The surface this antibody covers is mostly loop, with a few strand residues alongside. It belongs to an HMA domain-containing protein from Arenimonas, and it offers two prolines, a phenylalanine and several aliphatic side chains, with charged residues close by.

Target sequence: MEYEVNIAGVAADLGAINEALCAADPAAVADLDPFSPVLRVSAAVTTGELLGLLHETGCEVAPHAVRTRPSTCCGGCGG

Starting antibody Fv: VH: EVQLVQSGAEVKKPGSSVKVSCKASGGTLSGHIVSWVRQAPGQGLEWMGGILPSRGATNYAQKFQGRVTITADESTSTAYMELSSLRSEDTAVYYCARISVGELFVTDSWGQGTLVTVSS VL: NFMLTQPHSVSESPGKTVTISCTRSSGNIGDSFNYWYQQRPGSAPTTVIYRNNNRFSGVPDRFSGSIDSSSNSASLTISGLKTEDEADYYCQSNDISTRGEVFGGGTKLTVL

The two are predicted to dock like this:
Amino acid sequence: MEYEVNIAGVAADLGAINEALCAADPAAVADLDPFSPVLRVSAAVTTGELLGLLHETGCEVAPHAVRTRPSTCCGGCGG
Amino acid sequence: EVQLVQSGAEVKKPGSSVKVSCKASGGTLSGHIVSWVRQAPGQGLEWMGGILPSRGATNYAQKFQGRVTITADESTSTAYMELSSLRSEDTAVYYCARISVGELFVTDSWGQGTLVTVSS
Amino acid sequence: NFMLTQPHSVSESPGKTVTISCTRSSGNIGDSFNYWYQQRPGSAPTTVIYRNNNRFSGVPDRFSGSIDSSSNSASLTISGLKTEDEADYYCQSNDISTRGEVFGGGTKLTVL
Repeated sequence: MEYEVNIAGVAADLGAINEALCAADPAAVADLDPFSPVLRVSAAVTTGELLGLLHETGCEVAPHAVRTRPSTCCGGCGG
Repeated sequence: EVQLVQSGAEVKKPGSSVKVSCKASGGTLSGHIVSWVRQAPGQGLEWMGGILPSRGATNYAQKFQGRVTITADESTSTAYMELSSLRSEDTAVYYCARISVGELFVTDSWGQGTLVTVSS
Repeated sequence: NFMLTQPHSVSESPGKTVTISCTRSSGNIGDSFNYWYQQRPGSAPTTVIYRNNNRFSGVPDRFSGSIDSSSNSASLTISGLKTEDEADYYCQSNDISTRGEVFGGGTKLTVL
């Protein structure tokens, strides 16, 4: 699952967020967009679980702040 | 503690280019955006674009797309803004500002400004 | 794309409180980080408020920032006004659709 999370208007501790995500999915990662307050999350969690994990770290985003992204297709896509 | 020191004032002719430098003294550009903002005489602040040197990422305001080029040299902690095809309405003070990405986009320093005058 | 609208000028007496508004034309003010900069005549801007309501280092606590979703605006409030507060004040937001920065037109604060 790939997500984009708008963290504008809330506090966000990227270290704490990554720790919480890794506890739920050891392969999870979150990183910040270079020019905007948008967190990019790759994790095997539902949107509801993601919201809960973010809120546990003090990152209190509303549900509309979370968007899903389509996964990149591997193999068979061609050059 | 970080000071952004910009190059000196320039007088340019229409149709030429200008390149303004912005050096971080007492600090680094690593993990920081350098944003460029201009101010025409008696007018407000206008964003031109920015660079995150650690990722080689640039972003330009649509108004300046195709005329502005923003670069940086991390080894000298210096960013550059080049504006081409100058016109009289490009007469302005050009500022750089440093934005800490790790502190979630905190503008932590402004350069002193560089006056660029475009006159025939 | 959106615009930020500020009053052209405001004035108030020393010791009083002033609020400078910054109204966003479209989208939600809460979808951006919002900033305030002070610019004294002949000087570069300096950061006053970052991320809506955080004071930058060295800024007196009589300066405060807020946002209001119902009016779709950010506000800079300056209490206990001093003559040294006389300056131009600019709001700025990030635009998440363009990943750029949007500045308001600026407000001249006069302390009478």

Every structure and outcome here comes from computational prediction, and none from measurement. Binder residues are marked HC (heavy chain) or LC (light chain), while the target's carry no chain label. Numbering runs sequentially along each chain, without an antibody numbering scheme. Each mutant is made from, and compared with, the best design so far, called the baseline.

## HC Arg55 to Tyr

Problem: HC Arg55, in CDR-H2, rests against target Pro34. How does a substitution to Tyr look for binding?

Solution: Poor; predicted binding deteriorates, and Arg stays. The mutant cannot be placed reliably on the target, so there are no new contacts to explain the loss.

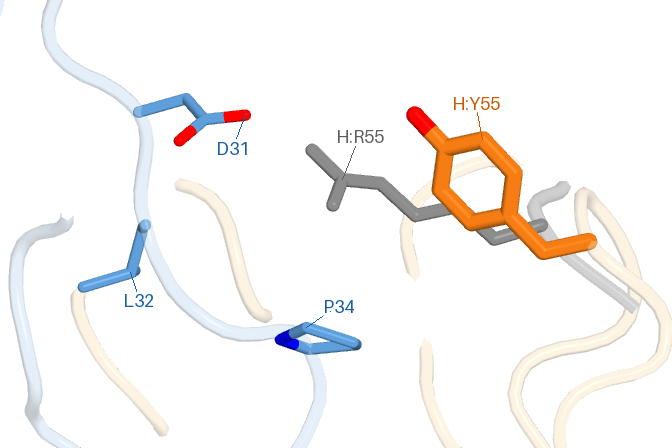
HC Arg55 to Tyr, with the old side chain in gray, the new one in orange, and target Asp31, Leu32 and Pro34 in blue. Only one of the repeated predictions is pictured each time, with dashes for its possible hydrogen bonds; the text counts only contacts that most of the models share.

## HC Ile33 to Val

Problem: HC Ile33, in CDR-H1, touches target Phe35. Assume Val is introduced. Is binding predicted to drop?

Solution: No, it is predicted to rise sharply, and this mutant becomes the baseline. Val still meets Phe35. Elsewhere, HC Arg55 gains a salt bridge to target Asp31, LC Ile96 reaches Val38 and LC Arg99 settles against Asp33, while HC Leu104 loses Ile7 and Leu32. Trimming one carbon may let the whole interface seat differently.

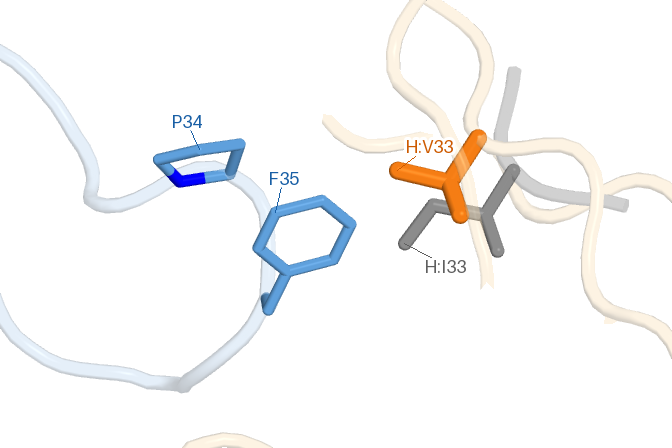
HC Ile33 to Val, beside target Pro34 and Phe35.

## LC Phe33 to Trp

Problem: LC Phe33, in CDR-L1, lies against target Ala8 and Pro37. What impact does Trp have on binding strength?

Solution: Computed binding strength increases, and Trp joins the baseline. It keeps both contacts and adds target Ile7, while LC Arg99 shifts its packing from Asp33 to Ser36. The larger ring may span the two target loops better, though no single contact clearly accounts for the gain.

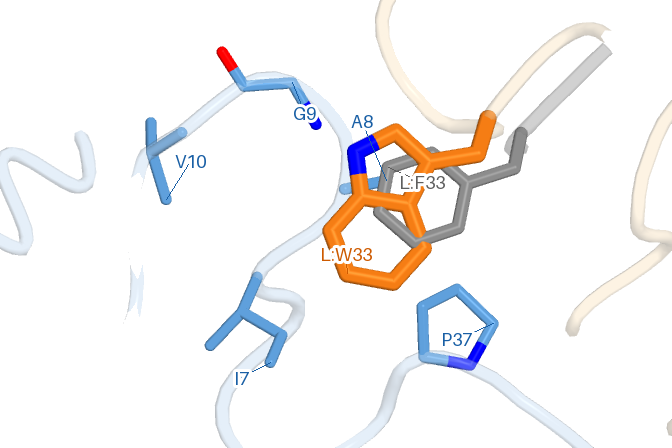
LC Phe33 to Trp, with target Ile7, Ala8, Gly9, Val10 and Pro37.

## HC Phe105 to Leu

Problem: HC Phe105, in CDR-H3, contacts target Leu32, Pro34, Phe35, Ser36 and Pro37. Is binding diminished in the Leu mutant?

Solution: No; predicted binding is enhanced, and Leu is carried forward. It retains only Leu32, Pro34 and Ser36, but HC Val33 and HC Val101 now reach Pro34, and HC Leu104 reaches Leu14. Meanwhile HC Ala57 slips from Phe35, LC Ile96 from Val38 and LC Arg99 from Ser36. Leucine's particular shape plausibly lets its heavy-chain neighbors close in.

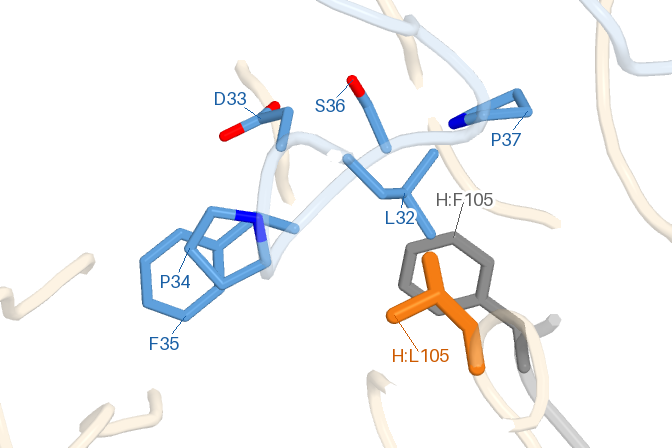
HC Phe105 to Leu, along target Leu32 through Pro37.

## HC Asn59 to Ile

Problem: HC Asn59, in CDR-H2, sits against target Phe35. How would Ile change engagement with the target?

Solution: It leaves modelled engagement about the same, so the baseline keeps Asn. Ile touches the same ring, suggesting that a greasier side chain adds little here.

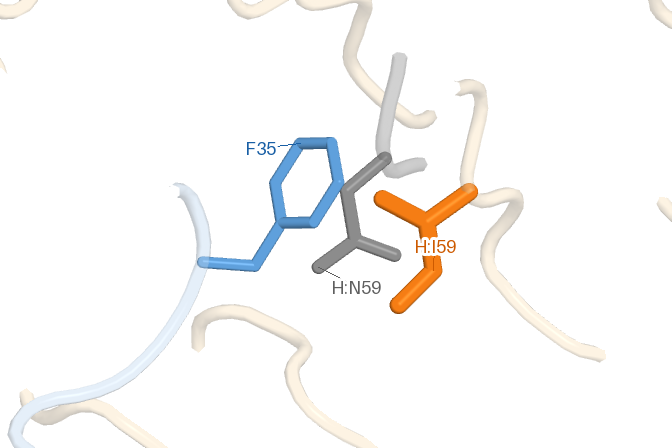
HC Asn59 to Ile, next to target Phe35.

## HC Asn59 to Trp

Problem: HC Asn59, still against target Phe35, now becomes Trp. Does that hurt or help binding?

Solution: It hurts predicted binding badly, and Asn remains. No dependable bound arrangement emerges. The double ring may be too bulky for this spot, but there are no contacts to confirm that.

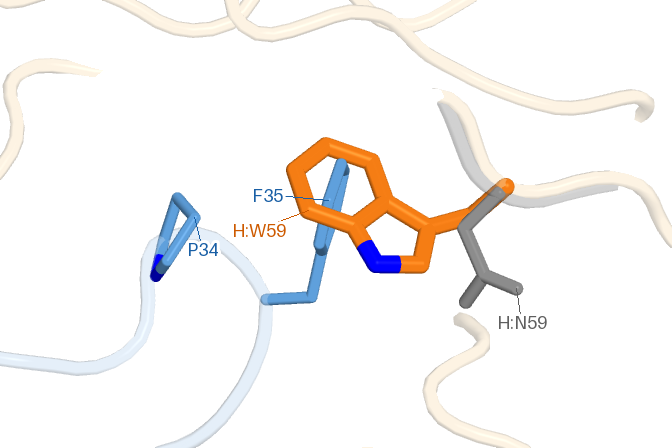
HC Asn59 to Trp, overlaid on the baseline pose, with target Pro34 and Phe35.

## HC Leu105 to Ile

Problem: HC Leu105 nestles among target Leu32, Pro34 and Ser36. How does its isomer Ile look for binding?

Solution: Very poor; predicted binding deteriorates steeply, so Leu stays. Ile holds only Leu32. HC Val101 loses Pro34, HC Leu104 loses Leu14, and HC Glu103 ends up near the similarly negative target Asp13. Moving the branch next to the backbone probably disturbs how CDR-H3 sits.

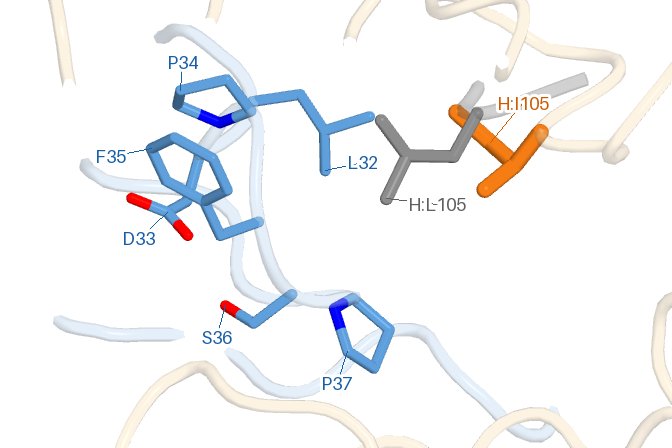
HC Leu105 to Ile, along target Leu32 through Pro37.

## HC Asn59 to Met

Problem: Suppose Met replaces HC Asn59 beside target Phe35. Is binding predicted to drop?

Solution: No, it is predicted to stay roughly level, and the baseline stands. Met also contacts Phe35. The position seems to accept medium-sized side chains, whether polar or not.

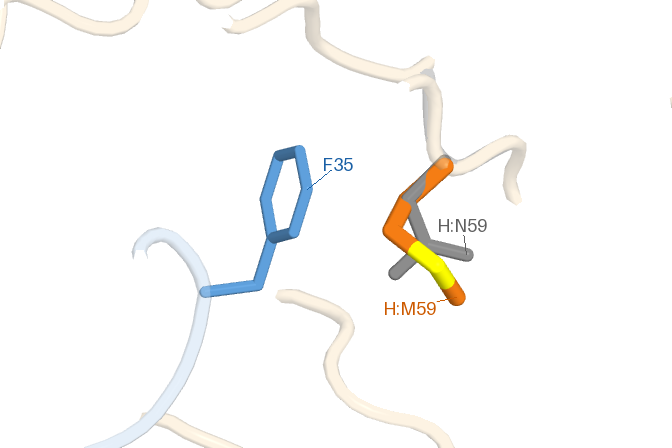
HC Asn59 to Met, next to target Phe35.

## LC Arg99 to Leu

Problem: LC Arg99, in CDR-L3, forms a salt bridge with target Asp33 and leans on Phe35, but it also lies near the positive target Arg40. What does Leu do to binding strength?

Solution: Predicted binding strength decreases, and Arg is retained. Leu merely grazes Asp33, Phe35 and Ser36. The salt bridge and long reach of arginine apparently outweigh any repulsion from Arg40.

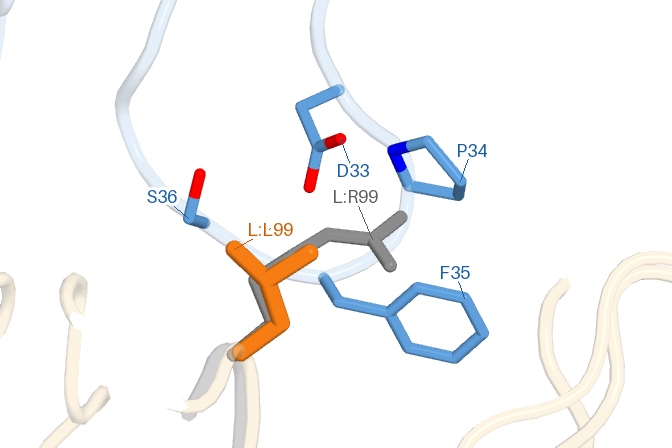
LC Arg99 to Leu, with target Asp33, Pro34, Phe35 and Ser36.

## LC Asn94 to Gln

Problem: LC Asn94, in CDR-L3, touches target Pro37. Is binding diminished in the Gln mutant?

Solution: No, computed binding is essentially undiminished, though with no gain Asn stays. Gln keeps the Pro37 contact, so there seems to be room for the longer amide but no reward for it.

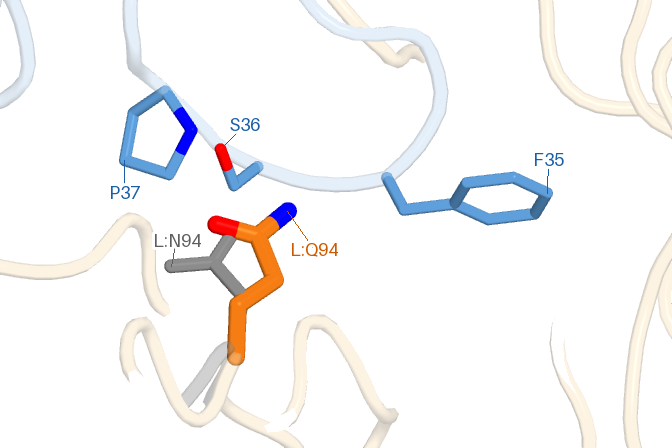
LC Asn94 to Gln, near target Phe35, Ser36 and Pro37.

## LC Trp33 to Tyr

Problem: In the current baseline, LC Trp33 contacts target Ile7, Ala8, Leu32 and Pro37 and hydrogen-bonds to the Ala8 backbone. How would Tyr change engagement?

Solution: Predicted engagement hardly moves, and Trp remains. Tyr keeps only the packing against Ala8 and Pro37, so the hydrogen bond and extra contacts appear dispensable. What Trp and Tyr share, an aromatic side chain reaching farther than Phe, may matter more.

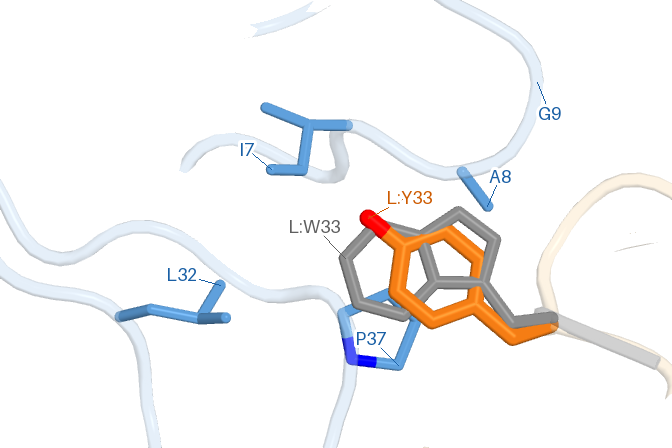
LC Trp33 to Tyr, with target Ile7, Ala8, Gly9, Leu32 and Pro37.

## HC Val33 to Thr

Problem: HC Val33 meets target Pro34 and Phe35. Does a substitution to Thr hurt or help binding?

Solution: Neither, according to the prediction, so Val stays. Thr preserves both contacts, and LC Ile96 regains target Val38. Since Thr and Val are nearly the same shape, size probably counts for more than polarity here.

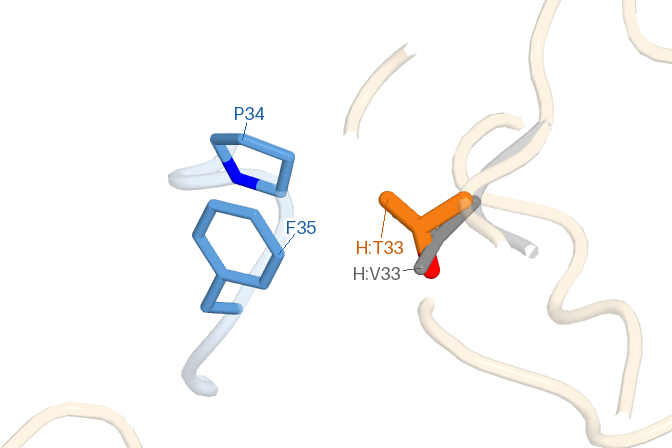
HC Val33 to Thr, beside target Pro34 and Phe35.

## LC Ile96 to His

Problem: LC Ile96, in CDR-L3, presses on target Pro37. How does His look for binding?

Solution: Poor; modelled binding weakens, and the baseline keeps Ile. His gives up Pro37 and only brushes target Asn6, Ser36 and Val38. The flat, polar ring seems an inferior substitute for aliphatic contact with the proline.

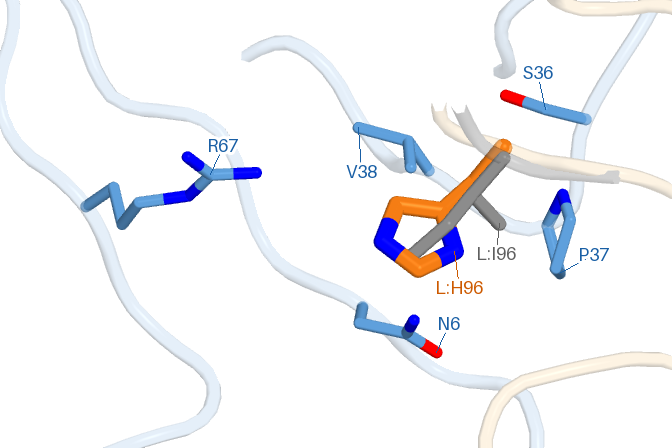
LC Ile96 to His, with target Asn6, Ser36, Pro37 and Val38.

## HC Ala57 to Val

Problem: HC Ala57, in CDR-H2, now makes only glancing contact with target Phe35. If Val is introduced, is binding predicted to drop?

Solution: No, it is predicted to hold about steady, and Ala remains. Val scarcely reaches Phe35 either, which suggests a position on the rim of the interface.

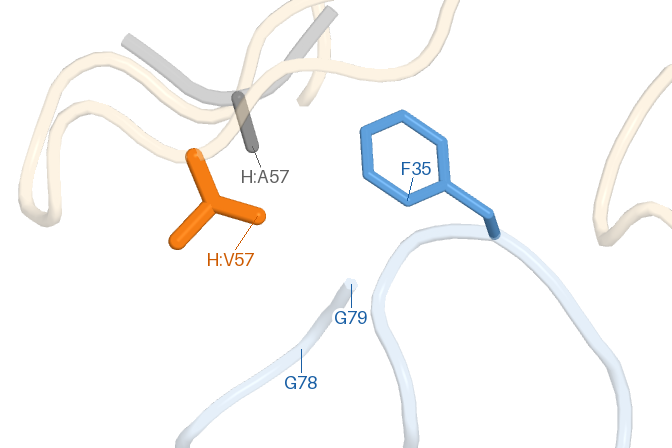
HC Ala57 to Val, with target Phe35, Gly78 and Gly79.

## HC Leu105 to Met

Problem: HC Leu105 contacts target Leu32, Pro34 and Ser36. What is the impact of the unbranched Met on binding strength?

Solution: Expected binding strength falls sharply, so Leu is kept. Met holds Leu32 and Ser36 but trades Pro34 for Phe35. Ile also loses Pro34, while Phe and Leu both touch it, so that contact may be what the two steep losses are missing.

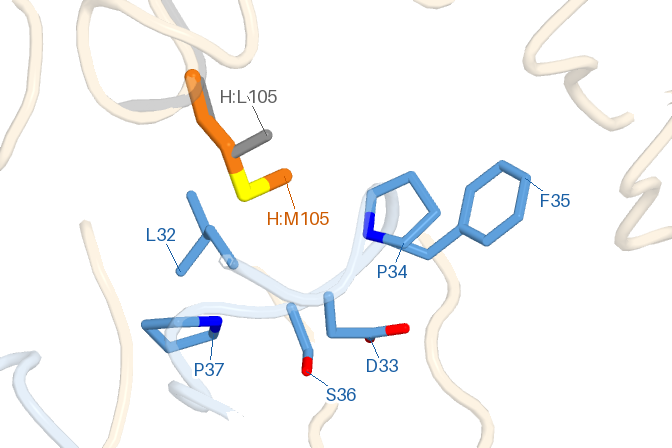
HC Leu105 to Met, along target Leu32 through Pro37.

## LC Ser32 to Trp

Problem: LC Ser32, in CDR-L1, lightly skims target Ala8 and Pro37. Is binding diminished in the Trp mutant?

Solution: Yes, predicted binding is greatly diminished, and Ser stays. For all its size, Trp only grazes Ala8, and LC Asn94 loses Pro37. The added bulk likely unsettles nearby packing without supplying any of its own.

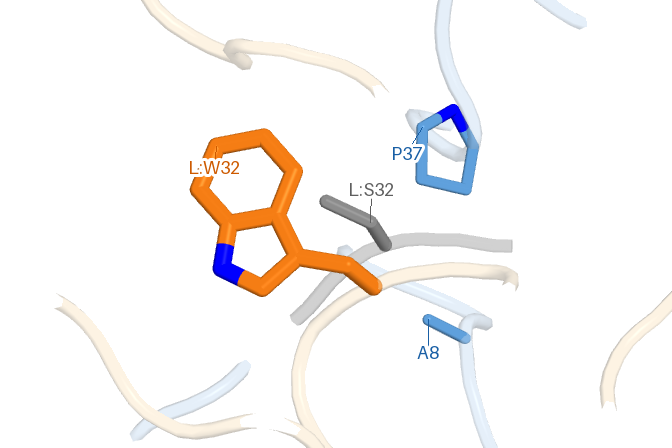
LC Ser32 to Trp, near target Ala8 and Pro37.

## What this target wants

The best design carries HC Ile33 to Val, LC Phe33 to Trp and HC Phe105 to Leu, and it is predicted to bind far better than the start.

Its sequence: VH: EVQLVQSGAEVKKPGSSVKVSCKASGGTLSGHVVSWVRQAPGQGLEWMGGILPSRGATNYAQKFQGRVTITADESTSTAYMELSSLRSEDTAVYYCARISVGELLVTDSWGQGTLVTVSS VL: NFMLTQPHSVSESPGKTVTISCTRSSGNIGDSWNYWYQQRPGSAPTTVIYRNNNRFSGVPDRFSGSIDSSSNSASLTISGLKTEDEADYYCQSNDISTRGEVFGGGTKLTVL

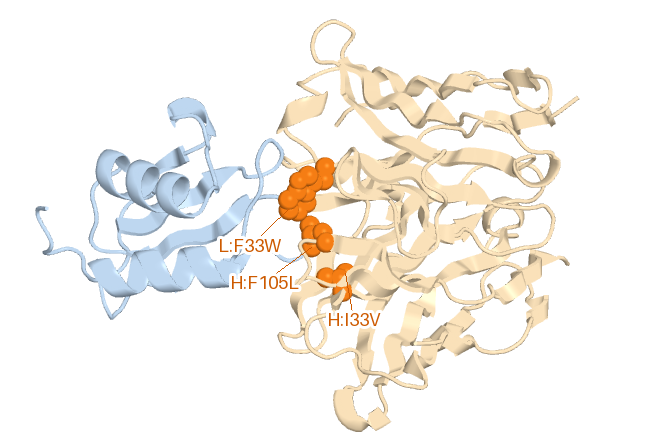
The final complex, with the target in pale blue, the binder in pale orange and the side chains that differ from the start as orange spheres.

The predictions favor a close fit around the target stretch from Leu32 to Pro37. On the Pro34 side, that means Leu at HC 105 and a small branched residue, Val or Thr, at HC 33, with HC Leu52, HC Val101 and HC Leu104 supplying further nonpolar contact. On the Pro37 side, it means Trp or Tyr at LC 33, reaching across to target Ala8, and the aliphatic Ile at LC 96. The predictions also favor keeping HC Arg55 and LC Arg99, which pair with target Asp31 and Asp33 even though both lie near target Arg40.

The moderate substitutions tried at HC 57, HC 59 and LC 94 make little computed difference. The ones to avoid are Trp at HC 59 or LC 32, His at LC 96, the uncharged replacements for either arginine, and Ile or Met at HC 105, where a seemingly conservative swap carries a large predicted cost.